Designing an antibody Fv against a Parcubacteria acylphosphatase

The target is an acylphosphatase from the Parcubacteria group, and the sequence here may be one domain of the full protein. Its site spans part of a helix, a short acidic loop and the strand that follows. All structures are computed, and every statement about binding rests on those models rather than on measurement.

Target sequence: MPRAHSKVALRVVRNDESRVRFPVSPQKMPKHLNILISGAVQGVFFRAHAKKKADELGITGFVMNQRDRRVYIEAEGPAGALQQLVDWCKEGPDSAEVSSVEIKEGKVVNFSDFQIKY

Starting binder: VH: QVQLVQSGGGVVQPRRSLRLSCAASGFTFSDSKMHWVRQAPGKGLEWVAVIRKDPKYKYYADSVKGRFTVSRDNSKNTLYLQMNSLRAEDTSVYYCARNQKVWNKYGIASEYFDTWGQGTLVTVSS VL: QPVLTQPPSASGSPGQRVTISCSGSSSNIGSNPVNWYQQLPGTAPKLLIYSNNKRPSGVPDRFSGSKSGTSASLAISGLQSEDEAVYYCAARDSSPGGSFVFGGGTKLTVL

The predicted pose of the binder on its target:
């Protein structure tokens, strides 16, 4: 596999031959975000699109509707993937109108997949 | 260079109809949420309607619901307001406006009208 | 029937500072950023302040805005004769579809 140096302080290696051990980069260490989304965001297929996006990014967790008409997500994965999910949440599906995306870090609980909760 | 140029106003009798047009240039019209705002003679501004980038999503002030229809033709870069069942209280200068949306570091969106059309007078008079 | 409350008029002499208040509720100013529009006689409104206190390009820094709770204020320092206009506050209302609300306007007279 080709190697580009300055970014190769960390490697994606698919075999046991790695000769240099590096710490897991901050982008590969799992993080947990609690994401609260406000606007015209229920009844617009937000949860289904969020699950599709999370699955594409390798993110685990869940998405659910709140009684106050917000959408709530708990998401776990690498920091870079989580940022892409957050950026997507600012737009949402075409039928949505997002007015705020509030984020808090939480403790990793190791979700096994990403689910829609009802 | 961003411009909104309006047309279609005039004098009409009550219960008649009128269609206003707002032609856009200098920006990607299909990416922008658009609004109608009106101003009765000697009075303040009143929000009338919004249409999203996906034109099936439209919302109206209570004063015009069921009578007015906002629409857009993205291939012609044109916003429309169809005004039916006109009343004397609909007499106003009608403005189209482009919505802008920016995000702050706390994840709060700010929305405002950064560009306005020149206004089109509609007079409903018998 | 404007949703946001503004004084109907304000005045000042050239060089003075004037402020224009705007009062709303938790569903508009309390939850959303405030914008200000200037309407010169016989013209369309023009964006003056957005995001509570930001000026678009071409707006002099003698125009400033602030927000606290459900109230907002526009300040004009170094008042000039060309500032004579009607000033409107506006905000998104937290209702479905993203409706907007305006103040009734404040007519500023430069003495």
């Amino acid at each position: 596999m080709p190697r580009a140096h300055s970014k190769v302080a960390l490697r994606v290696v698919r075999n046991d031959e790695s000769r240099v051990r590096f710490p897991v980069s901050p982008q590969k260490m799992p993080k947990h975000l609690n994401i609260l989304i406000s606007g015209a965001v229920q009844g617009v297929f937000f949860r289904a699109h969020a699950k599709k996006k999370a699955d594409e990014l390798g993110i685990t967790g869940f998405v659910m509707n709140q009684r106050d008409r917000r959408v709530y997500i708990e998401a776990e994965g690498p920091a870079g993937a989580l940022q892409q999910l957050v950026d997507w949440c600012k737009e949402g599906p075409d039928s949505a109108e997002v007015s705020s995306v509030e984020i808090k870090e939480g403790k990793v609980v190791n979700f096994s997949d990403f689910q829609i909760k009802y | 260079q961003v411009q909104l140029v309006q047309s279609g106003g005039g004098v009409v009798q009550p219960r008649r109809s009128l269609r206003l047009s707002c032609a856009a240039s200098g920006f990607t019209f299909s990416d922008s949420k658009m609004h109608w705002v009106r101003q009765a003679p000697g009075k303040g501004l009143e929000w009338v309607a919004v249409i999203r980038k996906d034109p099936k999503y439209k919302y109206y002030a209570d004063s015009v619901k069921g009578r007015f229809t906002v629409s857009r033709d993205n291939s012609k870069n044109t916003l429309y307001l169809q005004m039916n069942s006109l009343r004397a209280e609909d007499t106003s200068v009608y403005y189209c406006a482009r919505n802008q949306k920016v995000w702050n570091k706390y994840g709060i969106a700010s929305e405002y009208f950064d560009t306005w059309g020149q206004g089109t007078l509609v007079t409903v008079s018998s | 029937q404007p949703v946001l409350t503004q004084p109907p008029s304000a005045s000042g002499s050239p060089g003075q500072r004037v402020t224009i208040s705007c009062s709303g509720s938790s569903s508009n100013i309390g939850s959303n950023p405030v914008n200000w529009y200037q309407q010169l006689p016989g013209t369309a409104p023009k964006l003056l302040i957005y995001s509570n206190n930001k000026r678009p390009s071409g707006v002099p820094d003698r125009f400033s805005g602030s927000k606290s709770g459900t109230s907002a204020s526009l300040a004009i320092s170094g008042l000039q004769s060309e500032d004579e206009a009607v000033y409107y506050c506006a905000a998104r209302d937290s209702s479905p579809g993203g409706s907007f609300v305006f103040g009734g306007g404040t007519k500023l007279t430069v003495l």

Binder residues are marked HC (heavy chain) or LC (light chain) and numbered sequentially along each chain, without an antibody numbering scheme. Unmarked residues belong to the target, where the helix supplies Lys90 and Glu91, the loop runs from Asp94 to Glu97, and the strand from Val98 to Glu102.

In the starting design, HC Lys33, HC Arg52 and LC Arg92 form salt bridges with Glu97, while CDR-H3 lies along the strand. A script picks the substitutions, and each variant is built on the current lead, the best design up to that point.

The first variant changes HC tyrosine 57 to isoleucine and HC isoleucine 108 to leucine, which in silico should leave affinity about the same. In CDR-H2, HC Tyr57 rests against Ser95, whereas the isoleucine meets Asp94. In CDR-H3, either side chain at HC 108 only grazes Ser99 and Ser100. HC Lys53 gains a salt bridge with Glu91, but there is no net benefit, and the starting design remains the lead.

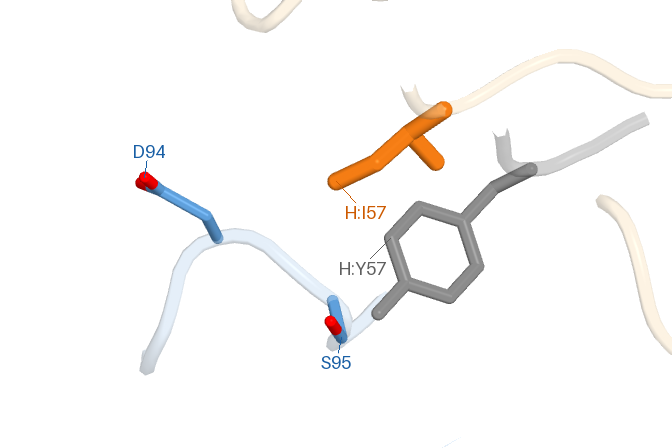
HC tyrosine 57 to isoleucine beside Asp94 and Ser95, with the old side chain in gray, the new one in orange and target residues in blue. Here and below, any dashes link polar atoms that lie close in one sampled model; the text follows the consensus of the predictions, so the two can differ.

For HC aspartate 54 to arginine with HC tryptophan 103 to aspartate, the model gives greatly impaired binding. HC Asp54, in CDR-H2, only brushes Asp94, but HC Trp103, in CDR-H3, covers Lys90 and the stretch from Val98 to Val101. The variant cannot be placed reliably on the target and is dropped. Trading a broad ring for a small charged group is a likely cause, although the two substitutions are not separated.

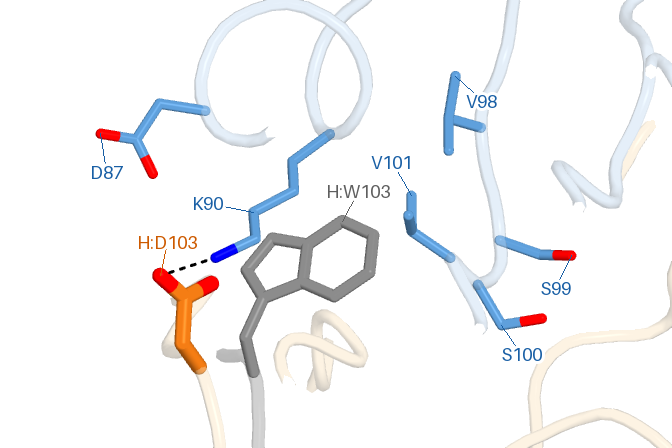
HC tryptophan 103 to aspartate, with Asp87, Lys90 and Val98 to Val101.

Against the current lead, HC tryptophan 103 to asparagine alone is predicted to make a far poorer binder. Again no dependable bound structure emerges, so removing the ring is damaging even without adding a charge. A small polar amide probably cannot cover the valines and the hydrocarbon stem of Lys90. The tryptophan stays.

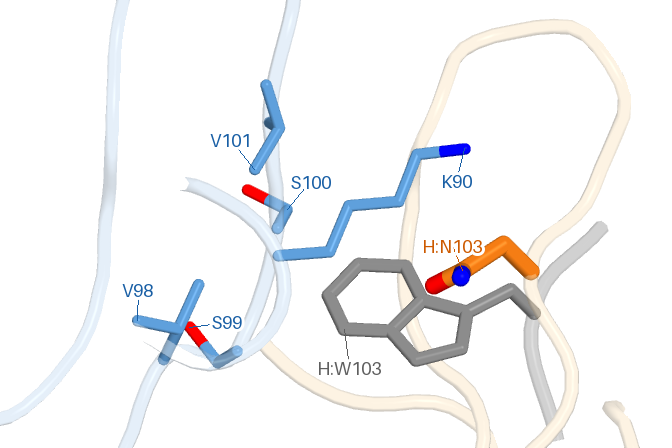
HC tryptophan 103 to asparagine, with Lys90 and Val98 to Val101.

A variant carrying HC alanine 109 to asparagine and HC glutamate 111 to lysine falls far below the lead in predicted binding. In the lead, HC Ala109 of CDR-H3 sits against Ser99 and shares a backbone hydrogen bond with it, while HC Glu111 lies near the like-charged Glu97. Reversing that charge looks attractive, yet the model finds no settled way to dock this variant, which is discarded. Asparagine may crowd the strand, or lysine may disturb an already positive surface; either could be responsible.

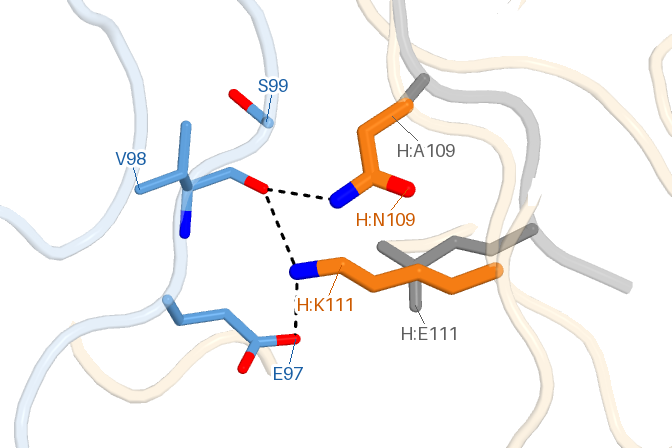
HC alanine 109 to asparagine and HC glutamate 111 to lysine, with Glu97, Val98 and Ser99.

In silico, HC aspartate 54 to serine should raise affinity. Where the aspartate hardly reaches Asp94, the serine settles against it. Removing a negative charge beside an acidic residue plausibly lets CDR-H2 approach the target loop more closely. This variant becomes the current lead.

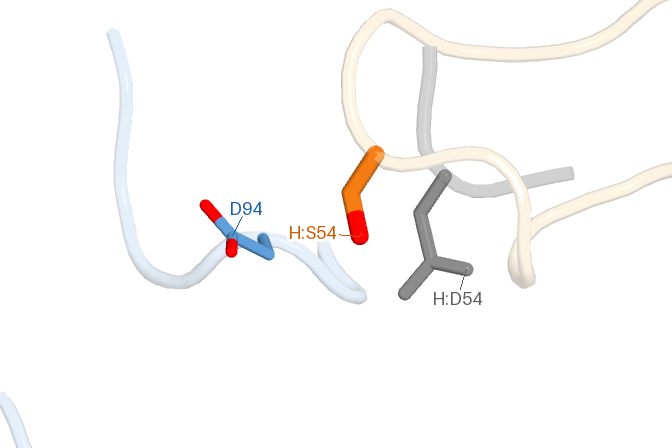
HC aspartate 54 to serine, with Asp94.

Modelled binding is much worse with HC arginine 52 to leucine and HC tryptophan 103 to histidine. In the lead, HC Arg52 of CDR-H2 hydrogen-bonds to the backbone of Asp94, Ser95 and Ala96, besides pairing with Glu97. Leucine can do neither, and histidine offers a smaller, more polar ring than tryptophan. The variant's position on the target is uncertain and the blame cannot be divided. Neither substitution is kept.

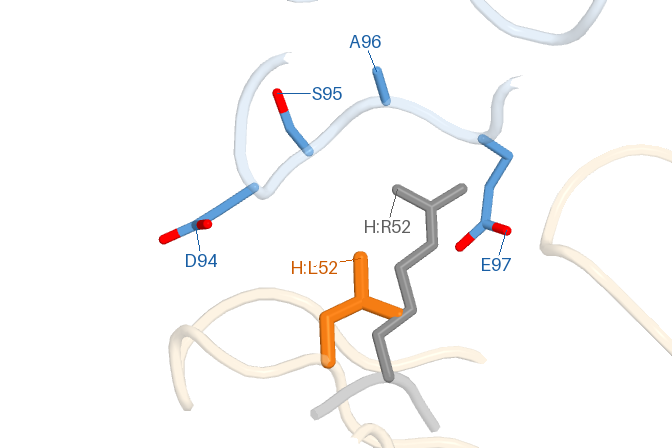
HC arginine 52 to leucine, with Asp94, Ser95, Ala96 and Glu97.

Changing HC serine 54 to methionine and LC arginine 92 to histidine is predicted to leave binding essentially unchanged. Methionine keeps the contact with Asp94, consistent with HC 54 accepting neutral side chains of different sizes. In CDR-L3, the histidine gives up the arginine's salt bridge with Glu97 and makes no lasting contact. That bridge may be dispensable, or the methionine may offset its loss. The lead stands.

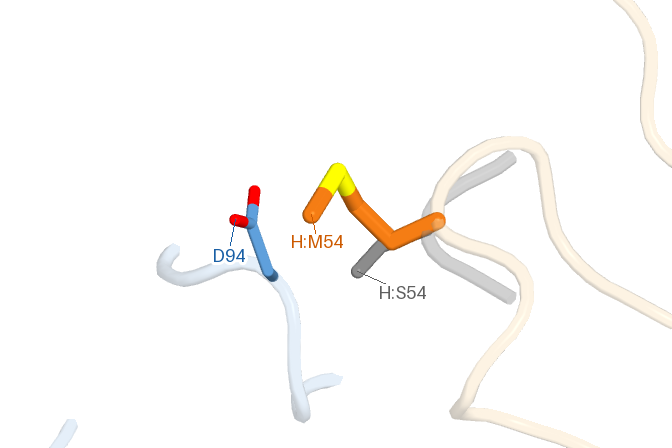
HC serine 54 to methionine, with Asp94.

With HC tryptophan 103 to phenylalanine and LC glycine 97 to isoleucine, the binder outperforms the lead in predicted binding. Phenylalanine keeps the contacts with Lys90 and Val98 but no longer reaches Ser99 to Val101. LC Ile97, in CDR-L3, leans against Glu97, where the glycine had no regular partner. Either could supply the gain, but the result suggests that a hydrophobic ring over Lys90 and Val98 is enough at HC 103. Both are carried forward.

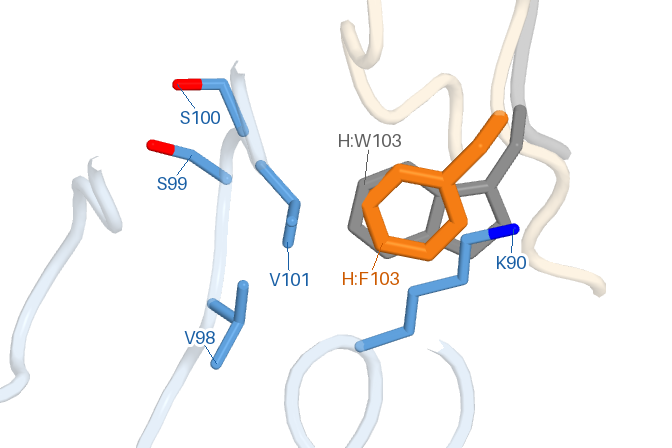
HC tryptophan 103 to phenylalanine, with Lys90 and Val98 to Val101.

Together, HC asparagine 99 to glutamine and LC proline 96 to glycine should increase affinity in silico. Neither position, in CDR-H3 and CDR-L3 respectively, holds a contact with the target before or after. Elsewhere, HC Arg52 comes to rest against Asp94, and the backbones of HC Lys53 and HC Ser54 gain hydrogen bonds to it, while LC Ile97 leaves Glu97. The effect seems indirect, perhaps a resettling of the loops that seats CDR-H2 better. The pair joins the lead.

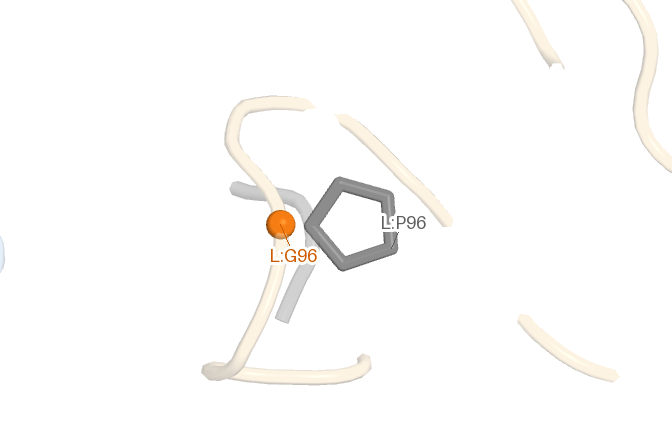
LC proline 96 to glycine, with no target residue near enough to be drawn.

For HC lysine 33 to arginine, the model reports roughly unaltered binding. By now this CDR-H1 lysine only skims Glu91, Asp94 and Ala96. Arginine forms salt bridges with Asp94 and Glu97 and a hydrogen bond to the Ala96 backbone. The contacts do not explain the flat outcome, though the cost of stripping water from charged groups may cancel their benefit. The lysine is retained.

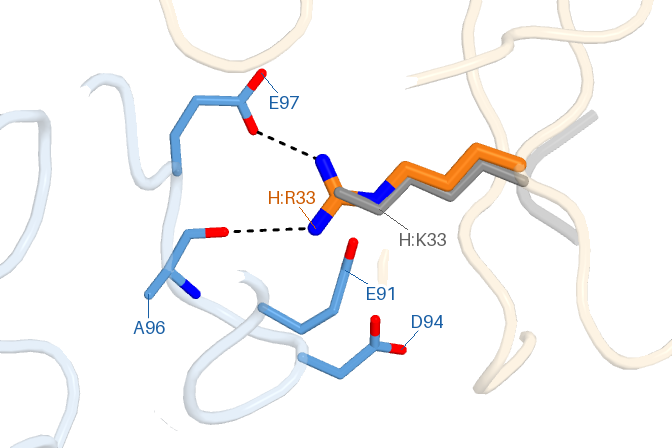
HC lysine 33 to arginine, with Glu91, Asp94, Ala96 and Glu97.

Relative to the current lead, HC glycine 107 to glutamate is expected to give a much weaker binder. The backbone hydrogen bond between this CDR-H3 position and Val101 survives, and the new side chain even touches that valine, so lost contacts there are not the explanation. The glutamate may be repelled by nearby Glu102, or the loop may need a backbone shape that suits glycine. The substitution is rejected.

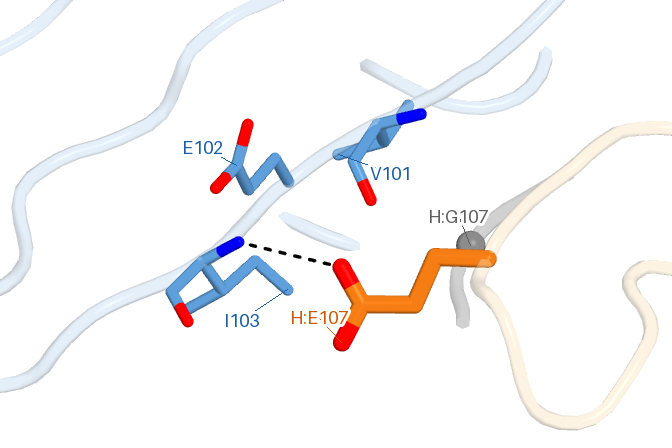
HC glycine 107 to glutamate, with Val101, Glu102 and Ile103.

The variant with HC valine 102 to threonine about matches the lead in predicted binding. The two side chains have similar branched shapes, and neither engages the target, so this CDR-H3 position appears to tolerate a hydroxyl. The lead keeps its valine.

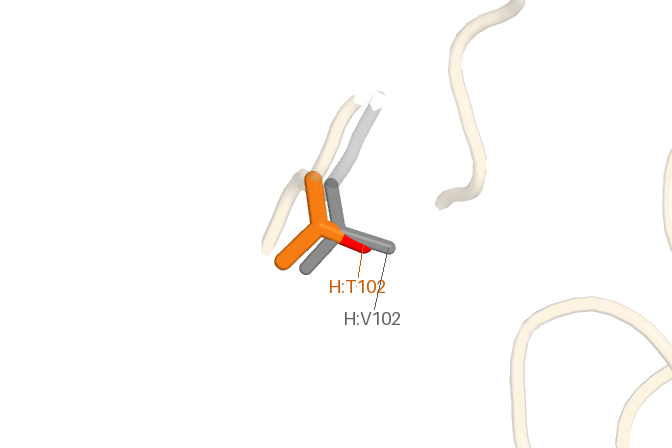
HC valine 102 to threonine, with no target residue within drawing distance.

In silico, HC arginine 52 to glycine should lower affinity. The salt bridge with Glu97 and the hydrogen bonds to the target loop's backbone disappear, and HC Lys53 and HC Ser54 lose their backbone bonds to Asp94. A new salt bridge from HC Lys53 to Glu91 does not make up the difference. The arginine appears to anchor its neighbours as well as itself, and it stays.

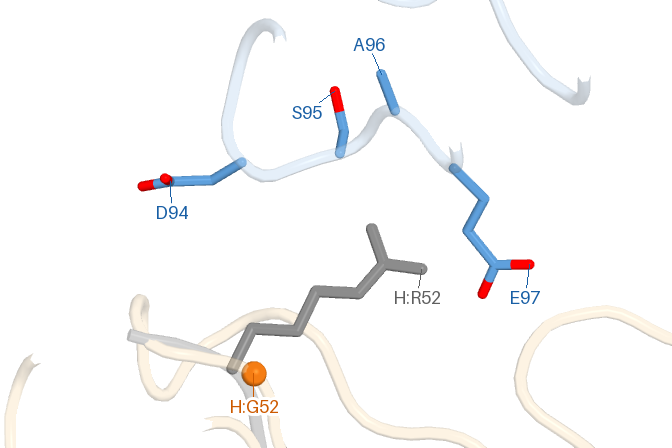
HC arginine 52 to glycine, with Asp94, Ser95, Ala96 and Glu97.

The model gives impaired binding for LC phenylalanine 100 to threonine. Neither side chain at this CDR-L3 position contacts the target consistently, yet the three Asp94 contacts gained earlier by CDR-H2 are lost, and HC Lys53 again pairs with Glu91. The ring probably supports the binding loops from within the antibody. This variant is set aside.

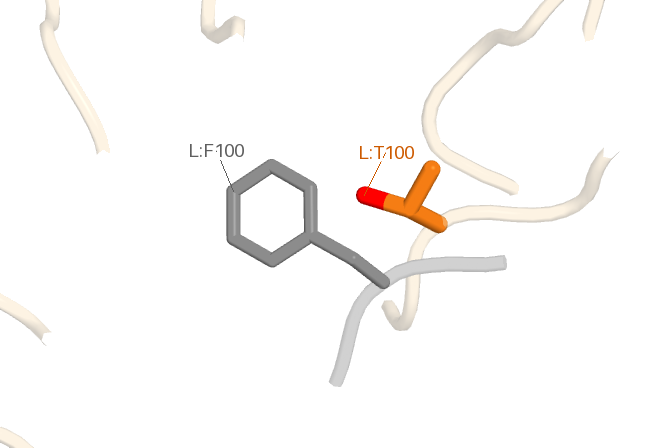
LC phenylalanine 100 to threonine, with no target residue close enough to appear.

The best design overall carries HC aspartate 54 to serine, HC asparagine 99 to glutamine, HC tryptophan 103 to phenylalanine, LC proline 96 to glycine and LC glycine 97 to isoleucine. It is predicted to bind far better than the starting design, although confidence in its modelled interface is only moderate.

Final binder: VH: QVQLVQSGGGVVQPRRSLRLSCAASGFTFSDSKMHWVRQAPGKGLEWVAVIRKSPKYKYYADSVKGRFTVSRDNSKNTLYLQMNSLRAEDTSVYYCARQQKVFNKYGIASEYFDTWGQGTLVTVSS VL: QPVLTQPPSASGSPGQRVTISCSGSSSNIGSNPVNWYQQLPGTAPKLLIYSNNKRPSGVPDRFSGSKSGTSASLAISGLQSEDEAVYYCAARDSSGIGSFVFGGGTKLTVL

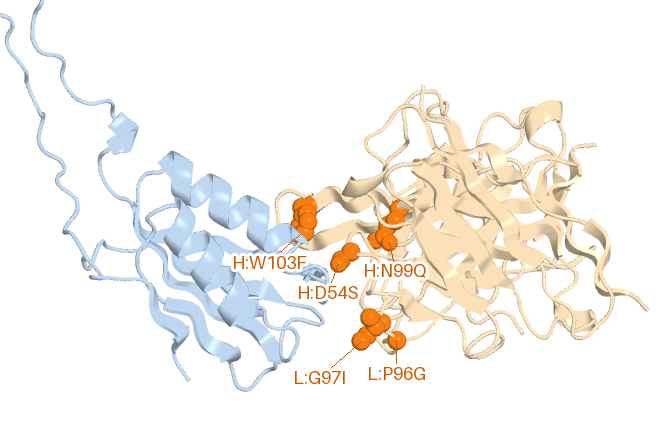
The whole final complex, with the target in pale blue, the binder in pale orange and side chains that differ from the start as orange spheres.

At the target's acidic loop, the predictions favor arginine at HC 52, to hold the backbone and Glu97, and a neutral residue such as serine at HC 54, with the CDR-H2 backbone bonded to Asp94. Over Lys90 and Val98 they favor a hydrophobic aromatic ring at HC 103. Along the strand they favor keeping HC Gly107 and HC Ala109, whose backbones pair with Val101 and Ser99. Behind the interface they favor LC Phe100, and HC Gln99 together with LC Gly96. They argue against small polar residues at HC 103, acidic side chains at HC 54 or HC 107, and relying on extra salt bridges, which bring no computed gain here.